User: The target is a DUF2384 domain-containing protein from Aeromonas.

Target sequence: MPCDPLGAHQWIVAGVAPDIVYRLAELMKTDVGTVCQWADIGQSTLARKLRIAAPLSISQGARVYGVAQALDAALVFHRNDTVKTLSWLNRTAWGLGGVAPAKLLATPMGVQAVVDLVGRIRHGVCL

Starting minibinder: MAELKRRVLRRIRRYYREFSGDPQAEKLFGFAIDRVEWADSEEDVRRGGRAAEELAARLRRARQ

Here is the predicted structure of the unmutated complex.
């Protein structure tokens, strides 16, 4: 999965395989329903696309990419502790105006807010 | 470590209240609270506390 914006665009428009959602659930040691909620993808839609080997739509692929970005940042922050990472994702954050990071993952702006929060926490508050 | 974290968080929350009504200050103290709450070591808790003290001092000077 590419990290650069142009590569990410190309990867998404090429058609993201729906099995990535299951791989993210395995990475986080959580259920597929949780990842679907983060990415705003219907579970029945996902299951059908997997069954018929159809790619995610461009919008679905973009949301899954954003979820993966936020998960990577959060895992790095928590030193790959999946239990602590899930706990953090589900607790309201003062730096996010009292919203839990998990509630922001379906938009690129929300993903950026979560990644920025991680950067602020890791590197300290710039005065 | 749990006791230190609680003391430092209490102090930062006090600053959050002190500068209430200033959106920039609320945001920065919000980050400071999140940093300390999720810190993994006493050193990181103390670093977060010191950063919040420095922020408060700077903002007080700006208000004069």
């Amino acid at each position: 999965m590419p990290c650069d914006p142009l590569g990410a665009h190309q990867w998404i428009v090429a058609g993201v395989a729906p099995d990535i959602v299951y791989r993210l659930a395995e990475l986080m040691k959580t259920d597929v329903g949780t990842v679907c909620q983060w990415a705003d993808i219907g579970q029945s839609t996902l299951a059908r696309k997997l069954r018929i080997a159809a790619p995610l739509s461009i919008s679905q692929g973009a949301r899954v990419y954003g979820v993966a970005q936020a998960l990577d940042a959060a895992l790095v922050f928590h030193r790959n502790d999946t239990v602590k990472t899930l706990s953090w994702l589900n607790r309201t954050a003062w730096g996010l105006g009292g919203v839990a990071p998990a509630k922001l993952l379906a938009t690129p702006m929300g993903v950026q807010a979560v990644v920025d929060l991680v950067g602020r926490i890791r590197h300290g508050v710039c005065l | 470590m749990a006791e230190l974290k609680r003391r430092v968080l209490r102090r930062i929350r006090r600053y959050y209240r002190e500068f209430s009504g200033d959106p920039q200050a609320e945001k920065l103290f919000g980050f400071a609270i999140d940093r300390v709450e999720w810190a993994d070591s006493e050193e990181d808790v103390r670093r977060g506390g010191r950063a919040a003290e420095e922020l408060a001092a700077r903002l007080r000077r700006a208000r004069q």

Model: All structures and binding outcomes discussed here are computed predictions, not measurements.

User: The first design changes the binder with G30Q and R35F. What happens?

Model: Both sit in the binder's helix 2, where Gly30 grazes the target's Trp94 and Gly95, and Arg35 rests against its Ile121 and Gly124. Predicted binding is far weaker, so the starting design remains the reference, the best so far. The variant cannot be placed on the target with confidence, and the effects of the two changes cannot be separated.

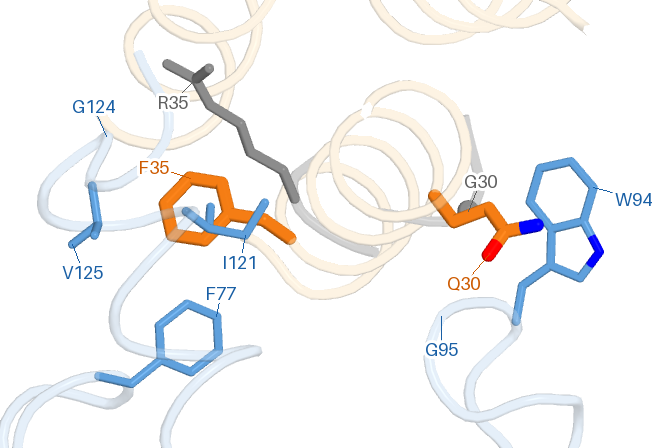
R35F and G30Q, with old side chains in gray, new ones in orange, and target residues including Trp94, Gly95, Ile121 and Gly124 in blue. Throughout, dashed lines are the polar contacts of just the one model drawn; the description keeps to bonds found in a majority of the models.

User: What about R35M with L55A?

Model: Along with Arg35, this replaces Leu55 in helix 3, which lies against the target's Leu127. The design is predicted to bind worse, and no reliable pose emerges. Methionine lacks arginine's charge and alanine lacks leucine's reach, so either could be responsible.

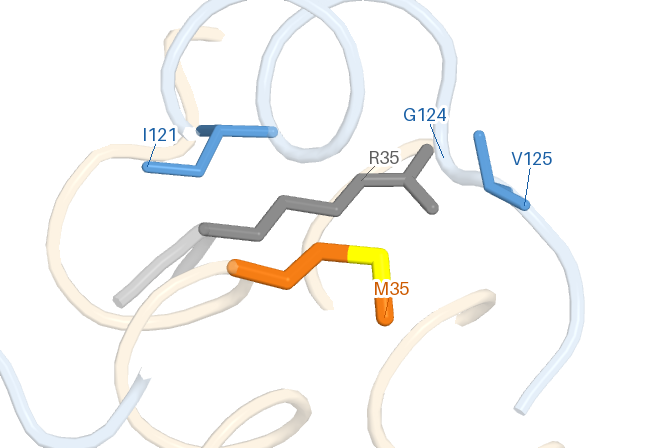
R35M beside target residues Ile121, Gly124 and Val125.

User: And R35E with L55Y?

Model: The same contacts, with the target's Ile121, Gly124 and Leu127, are involved. This pair is predicted to impair binding greatly, and the binder's placement is uncertain. Reversing the charge at position 35 may be costly, though the bulkier tyrosine could also contribute.

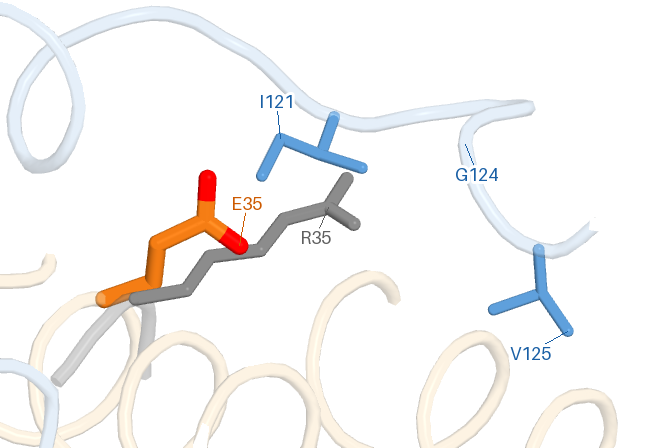
R35E with the target's Ile121, Gly124 and Val125.

User: What does R35N do alone?

Model: Only the arginine lying against the target's Ile121 and Gly124 is replaced. The design is far inferior by the score and has no dependable pose. This isolates the importance of Arg35: asparagine is probably too short to cover that surface, and it also gives up the positive charge.

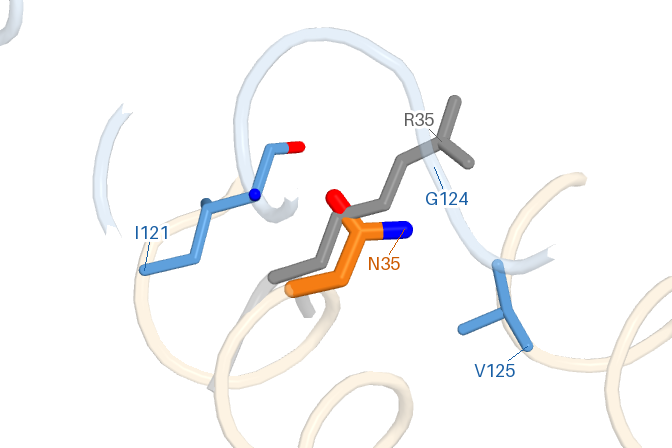
R35N near target residues Ile121, Gly124 and Val125.

User: How do L28H and I33T fare?

Model: In helix 2, Leu28 brushes the target's Arg120 and Val125, while Ile33 leans on its Trp94. Together the changes are expected to hurt. His28 sits against target Val125, and Thr33 still meets target Trp94. Both replacements are more polar, which may suit these nonpolar partners less well, but neither can be singled out.

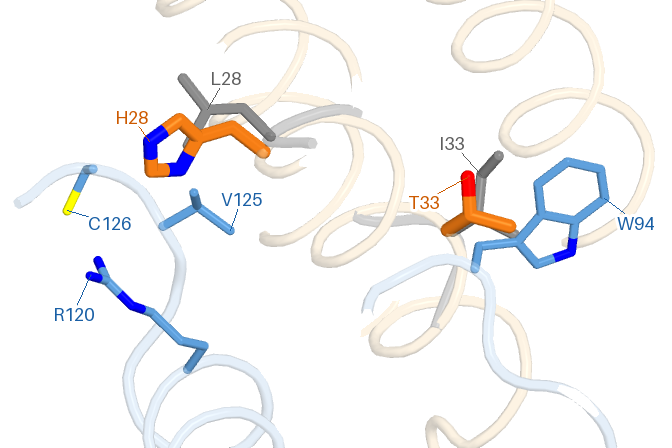
L28H and I33T with the target's Trp94, Arg120, Val125 and Cys126.

User: What follows from D34H?

Model: Asp34, in helix 2, nestles among the target's Ala93, Trp94, Leu117 and Ile121, and hydrogen bonds to the backbone of Trp94 and Gly95. With histidine, predicted binding is much weaker, and no trustworthy pose results. A small carboxylate is well suited to accepting hydrogen bonds from a loop's backbone amides, and a larger ring probably cannot reproduce that geometry.

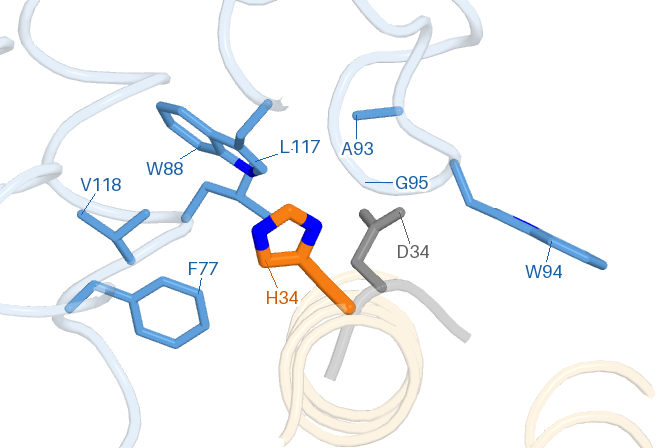
D34H among target residues including Ala93, Trp94, Gly95 and Leu117.

User: Suppose the changes are R35Y and D40Y?

Model: Arg35 contacts the target's Ile121 and Gly124, and Asp40, in a binder loop, forms a salt bridge with target Lys84. The design is predicted to bind worse, with its position on the target unresolved. Tyrosine cannot make that salt bridge, though losing Arg35 might be explanation enough.

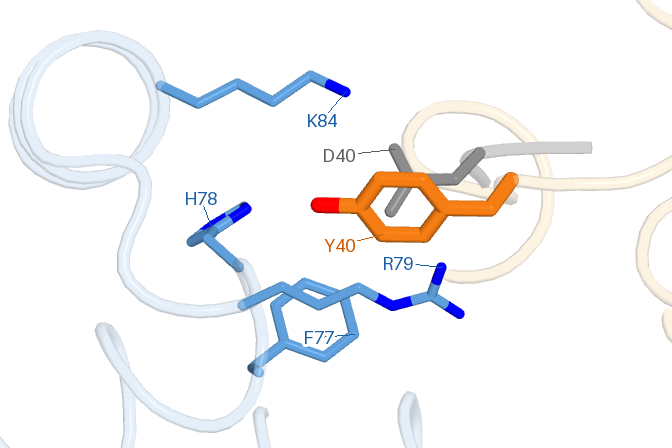
D40Y beside the target's Phe77, His78, Arg79 and Lys84.

User: What about W38M with A51F?

Model: Trp38, in helix 2, lies against the target's Phe77, His78, Lys84, Ser87, Trp88 and Arg91. Ala51, in helix 3, only just reaches target Leu127. The pair is expected to hurt badly and yields no convincing pose. Methionine probably cannot fill the space of tryptophan's broad ring, although added bulk at position 51 may also interfere.

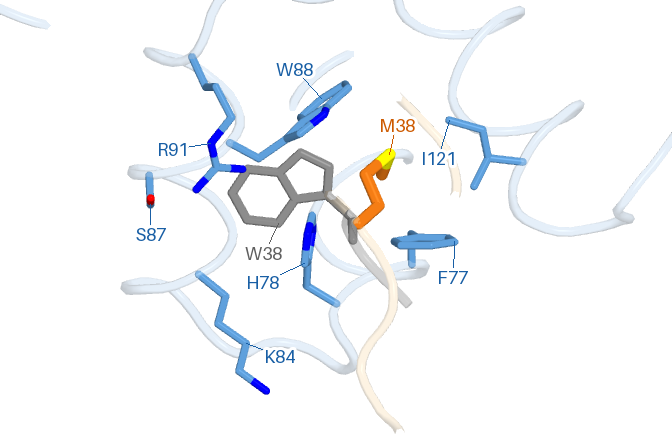
W38M among target residues including Phe77, His78, Lys84, Trp88 and Arg91.

User: And G30H with A32M?

Model: These small helix 2 residues make glancing contacts, Gly30 with the target's Trp94 and Gly95, and Ala32 with its Val125. The design is far inferior by the score and cannot be positioned reliably. Both designs that enlarge Gly30 do poorly, suggesting little room there, but each carries a second change.

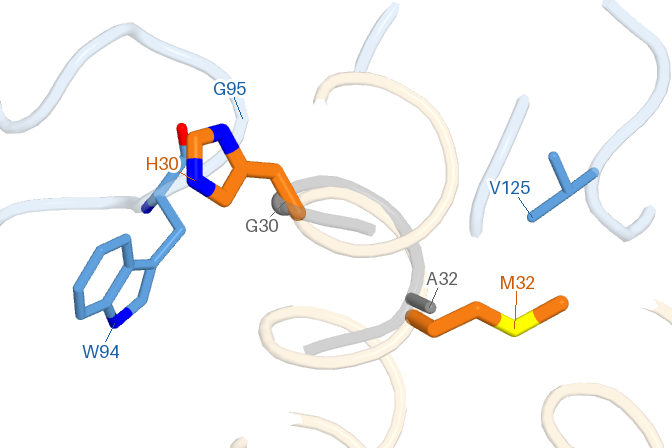
G30H and A32M with target residues Trp94, Gly95 and Val125.

User: What is the effect of F31L?

Model: Phe31, in helix 2, presses against the target's Gly95, Leu117 and Arg120. Leucine is predicted to impair binding, and its contacts are uncertain. Being hydrophobic is apparently not enough here, and the size and flat face of the ring likely matter.

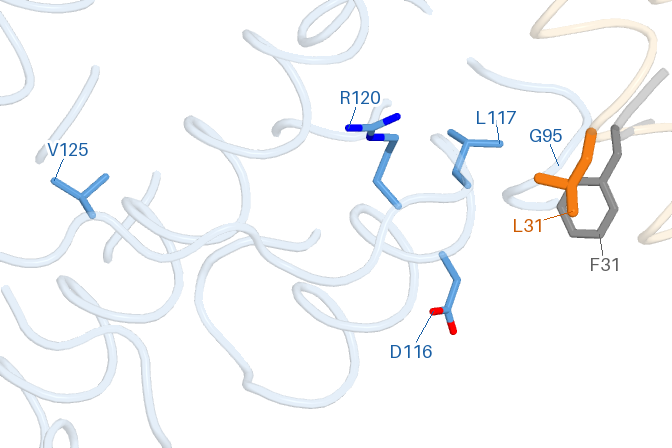
F31L near target residues including Gly95, Leu117 and Arg120.

User: How does I33D compare with the reference?

Model: It replaces the isoleucine resting on the target's Trp94. Predicted binding is weaker, with no clear pose. A short, charged side chain is probably a poor partner for the indole ring, in keeping with the earlier design containing threonine here.

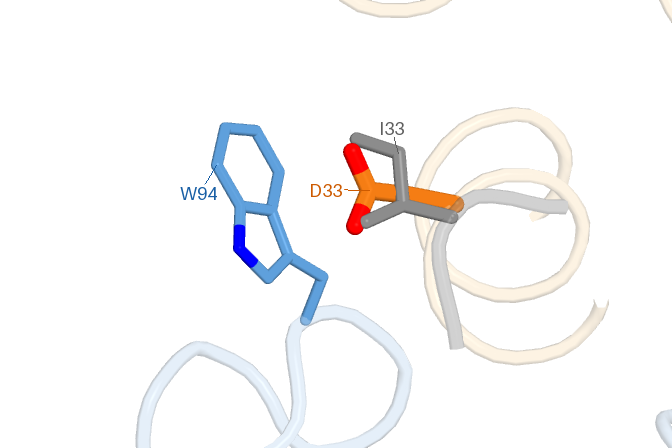
I33D beside the target's Trp94.

User: What about L28F?

Model: Leu28 lightly touches the target's Arg120 and Val125. Predicted binding is about the same, so the starting design stays the reference. Phe28 settles against target Val125, as does the binder's Phe31, but these added contacts bring no evident benefit.

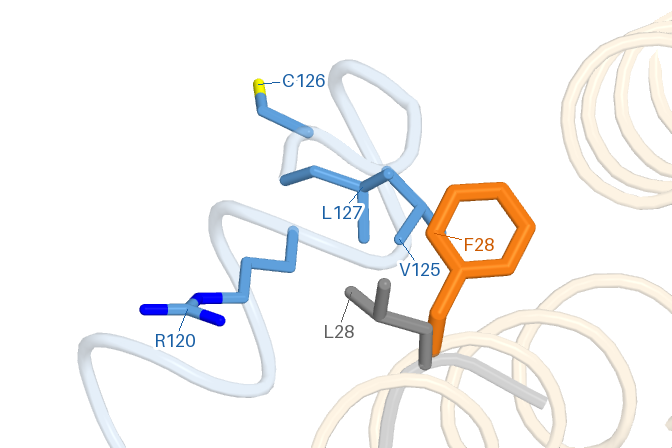
L28F with target residues Arg120, Val125, Cys126 and Leu127.

User: And R13F?

Model: Arg13, in helix 1, skims the target's Trp94. The change is predicted to improve binding, and this design becomes the reference. Phe13 now lies against that tryptophan, where an aromatic ring plausibly offers a firmer nonpolar surface than a flexible, charged arginine.

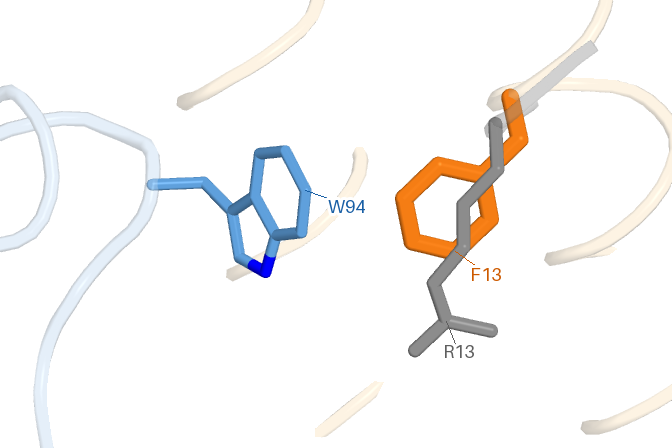
R13F next to target residue Trp94.

User: With Phe13 in place, what do L9K and I33L do?

Model: Leu9, in helix 1, has no lasting contact with the target, while Ile33 meets target Trp94. The design is superior by the score, and both changes enter the reference. Lys9 makes no steady contact either, and Leu33 stays on Trp94. The binder's Glu37 now reaches that tryptophan as Tyr16 leaves it, and Asp40 loses a salt bridge to target Arg79. Leucine may allow a different fit around the ring, but this pair does not reveal which change helps.

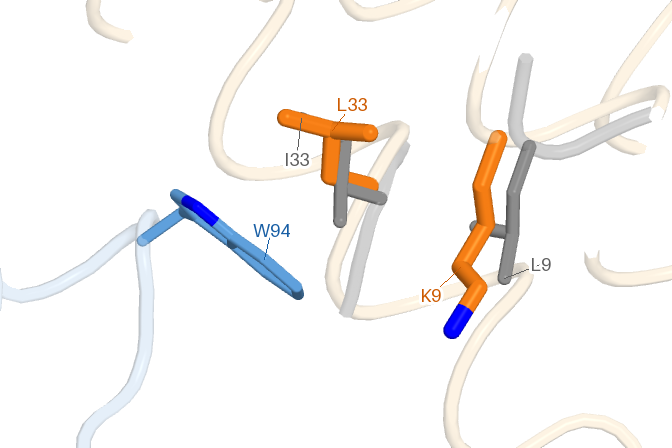
I33L and L9K, shown with the target's Trp94.

User: What happens with R58Q?

Model: In the current reference, Arg58 of helix 3 has only marginal contact with the target's Leu127. The design is level by the score, so the change is not kept. Gln58 sits more fully against Leu127, apparently in a contact that adds little.

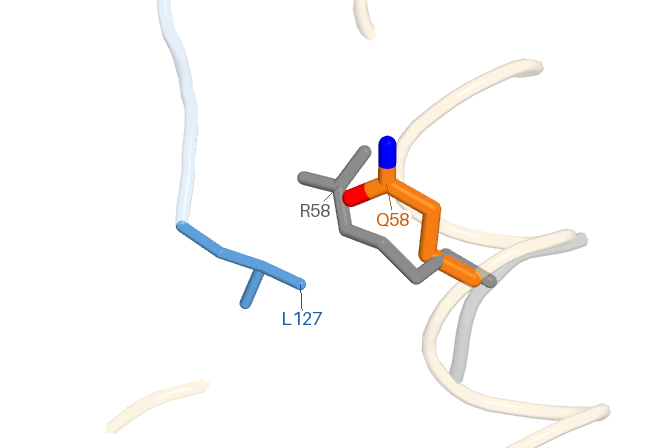
R58Q beside target residue Leu127.

User: How about Y16K with A51E?

Model: Neither Tyr16 in helix 1 nor Ala51 in helix 3 consistently touches the target in the reference. The pair is expected to help, and both changes are carried forward. Lys16 has no stable contact, and Glu51 just brushes target Gly124. The binder's Arg35 gains a hydrogen bond to the backbone of target Ile121, while Trp38 loses contact with target Phe77. Glu51 might help orient Arg35, but the contacts do not clearly explain the gain or assign it to either change.

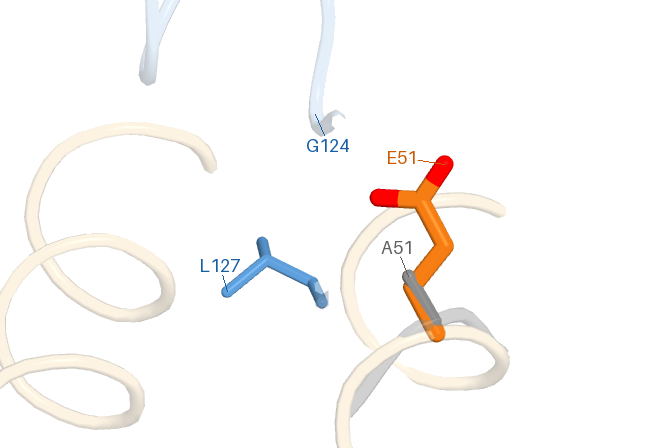
A51E with the target's Gly124 and Leu127.

User: What does L33I do?

Model: It returns the leucine on the target's Trp94 to the original isoleucine. Predicted binding is essentially unchanged, and the reference keeps Leu33. Ile33 still meets Trp94, while the binder's Glu37 loses that contact. The binder's Phe31 and Trp38 pick up target Val125 and Phe77, respectively. Either branched hydrophobic residue seems adequate, which cautions against crediting the earlier gain to I33L alone.

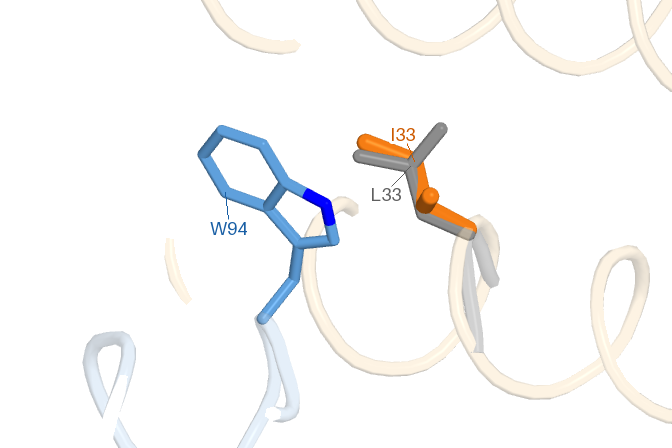
L33I next to the target's Trp94.

User: And L28F together with D34Y?

Model: Leu28 now rests on the target's Leu127, and Asp34 still hydrogen bonds to the backbone of its Trp94 and Gly95. The design is predicted to bind far worse and has no credible pose. Since L28F was neutral in an earlier background, D34Y is the likelier cause: like histidine, tyrosine puts a ring where a compact carboxylate fits.

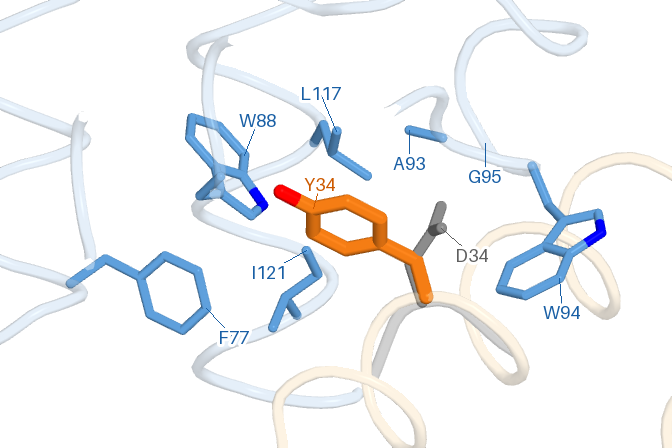
D34Y laid onto the earlier design's pose, with target residues including Ala93, Trp94, Gly95 and Ile121.

User: What about K27Q?

Model: Lys27, in helix 2, grazes the target's Gly95. Predicted binding is stronger with glutamine, making this design the reference. Gln27 hydrogen bonds to the backbone of Gly95, and the binder's Phe31 and Trp38 gain contacts with target Val125 and Phe77. Those two contacts also appeared with L33I without benefit, so the hydrogen bond is the more plausible reason.

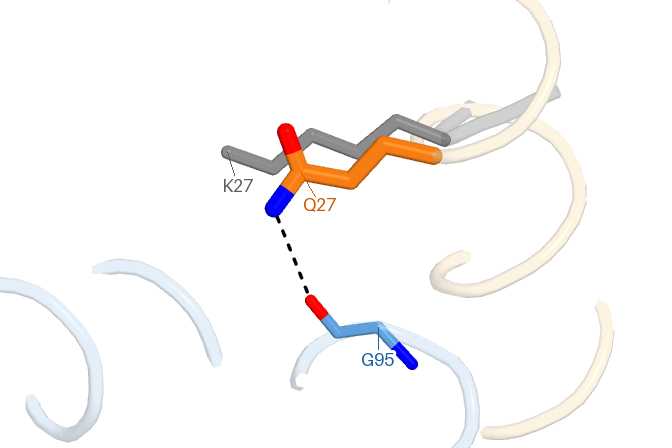
K27Q beside target residue Gly95.

User: Which design is best overall?

Model: It is the one carrying L9K, R13F, Y16K, K27Q, I33L and A51E. It is predicted to bind far better than the start, and its interface is modelled with confidence.

Final sequence: MAELKRRVKRRIFRYKREFSGDPQAEQLFGFALDRVEWADSEEDVRRGGREAEELAARLRRARQ

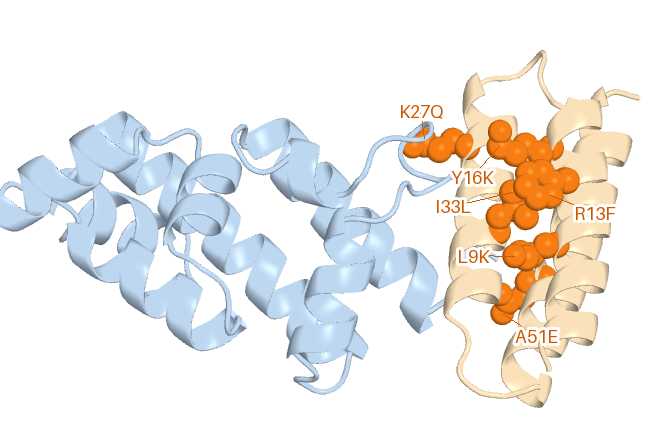
The final complex, with the target in pale blue, the binder in pale orange, and side chains that differ from the start as orange spheres.

User: What does this target want from a binder?

Model: The predictions favor an interface carried by the binder's helix 2. Asp34 supplies a compact hydrogen bond acceptor for the backbone of target Trp94 and Gly95, and Gln27 adds a neutral amide at Gly95. Arg35 provides a long, positive side chain along target Ile121 and Gly124. Large aromatics suit positions 31 and 38, with Phe31 against the target's Leu117, Arg120 and Val125, and Trp38 against its Phe77, His78 and Trp88, although Trp38 is only ever replaced alongside another change.

Around the target's Trp94, the predictions favor nonpolar partners: phenylalanine at binder position 13, and leucine or isoleucine at 33. In the final model, the binder's Glu37 and Asp40 form salt bridges with target Arg91 and Lys84, and its Glu51 and Leu55 meet target Leu127, though the separate value of these contacts is unknown. Binder position 28 tolerates phenylalanine, and 58 tolerates glutamine.

The predictions argue against rings at binder position 34, replacing Arg35, shrinking Phe31 and placing aspartate at 33. On the weaker evidence of paired changes, they also favor keeping Trp38 large and Gly30 small.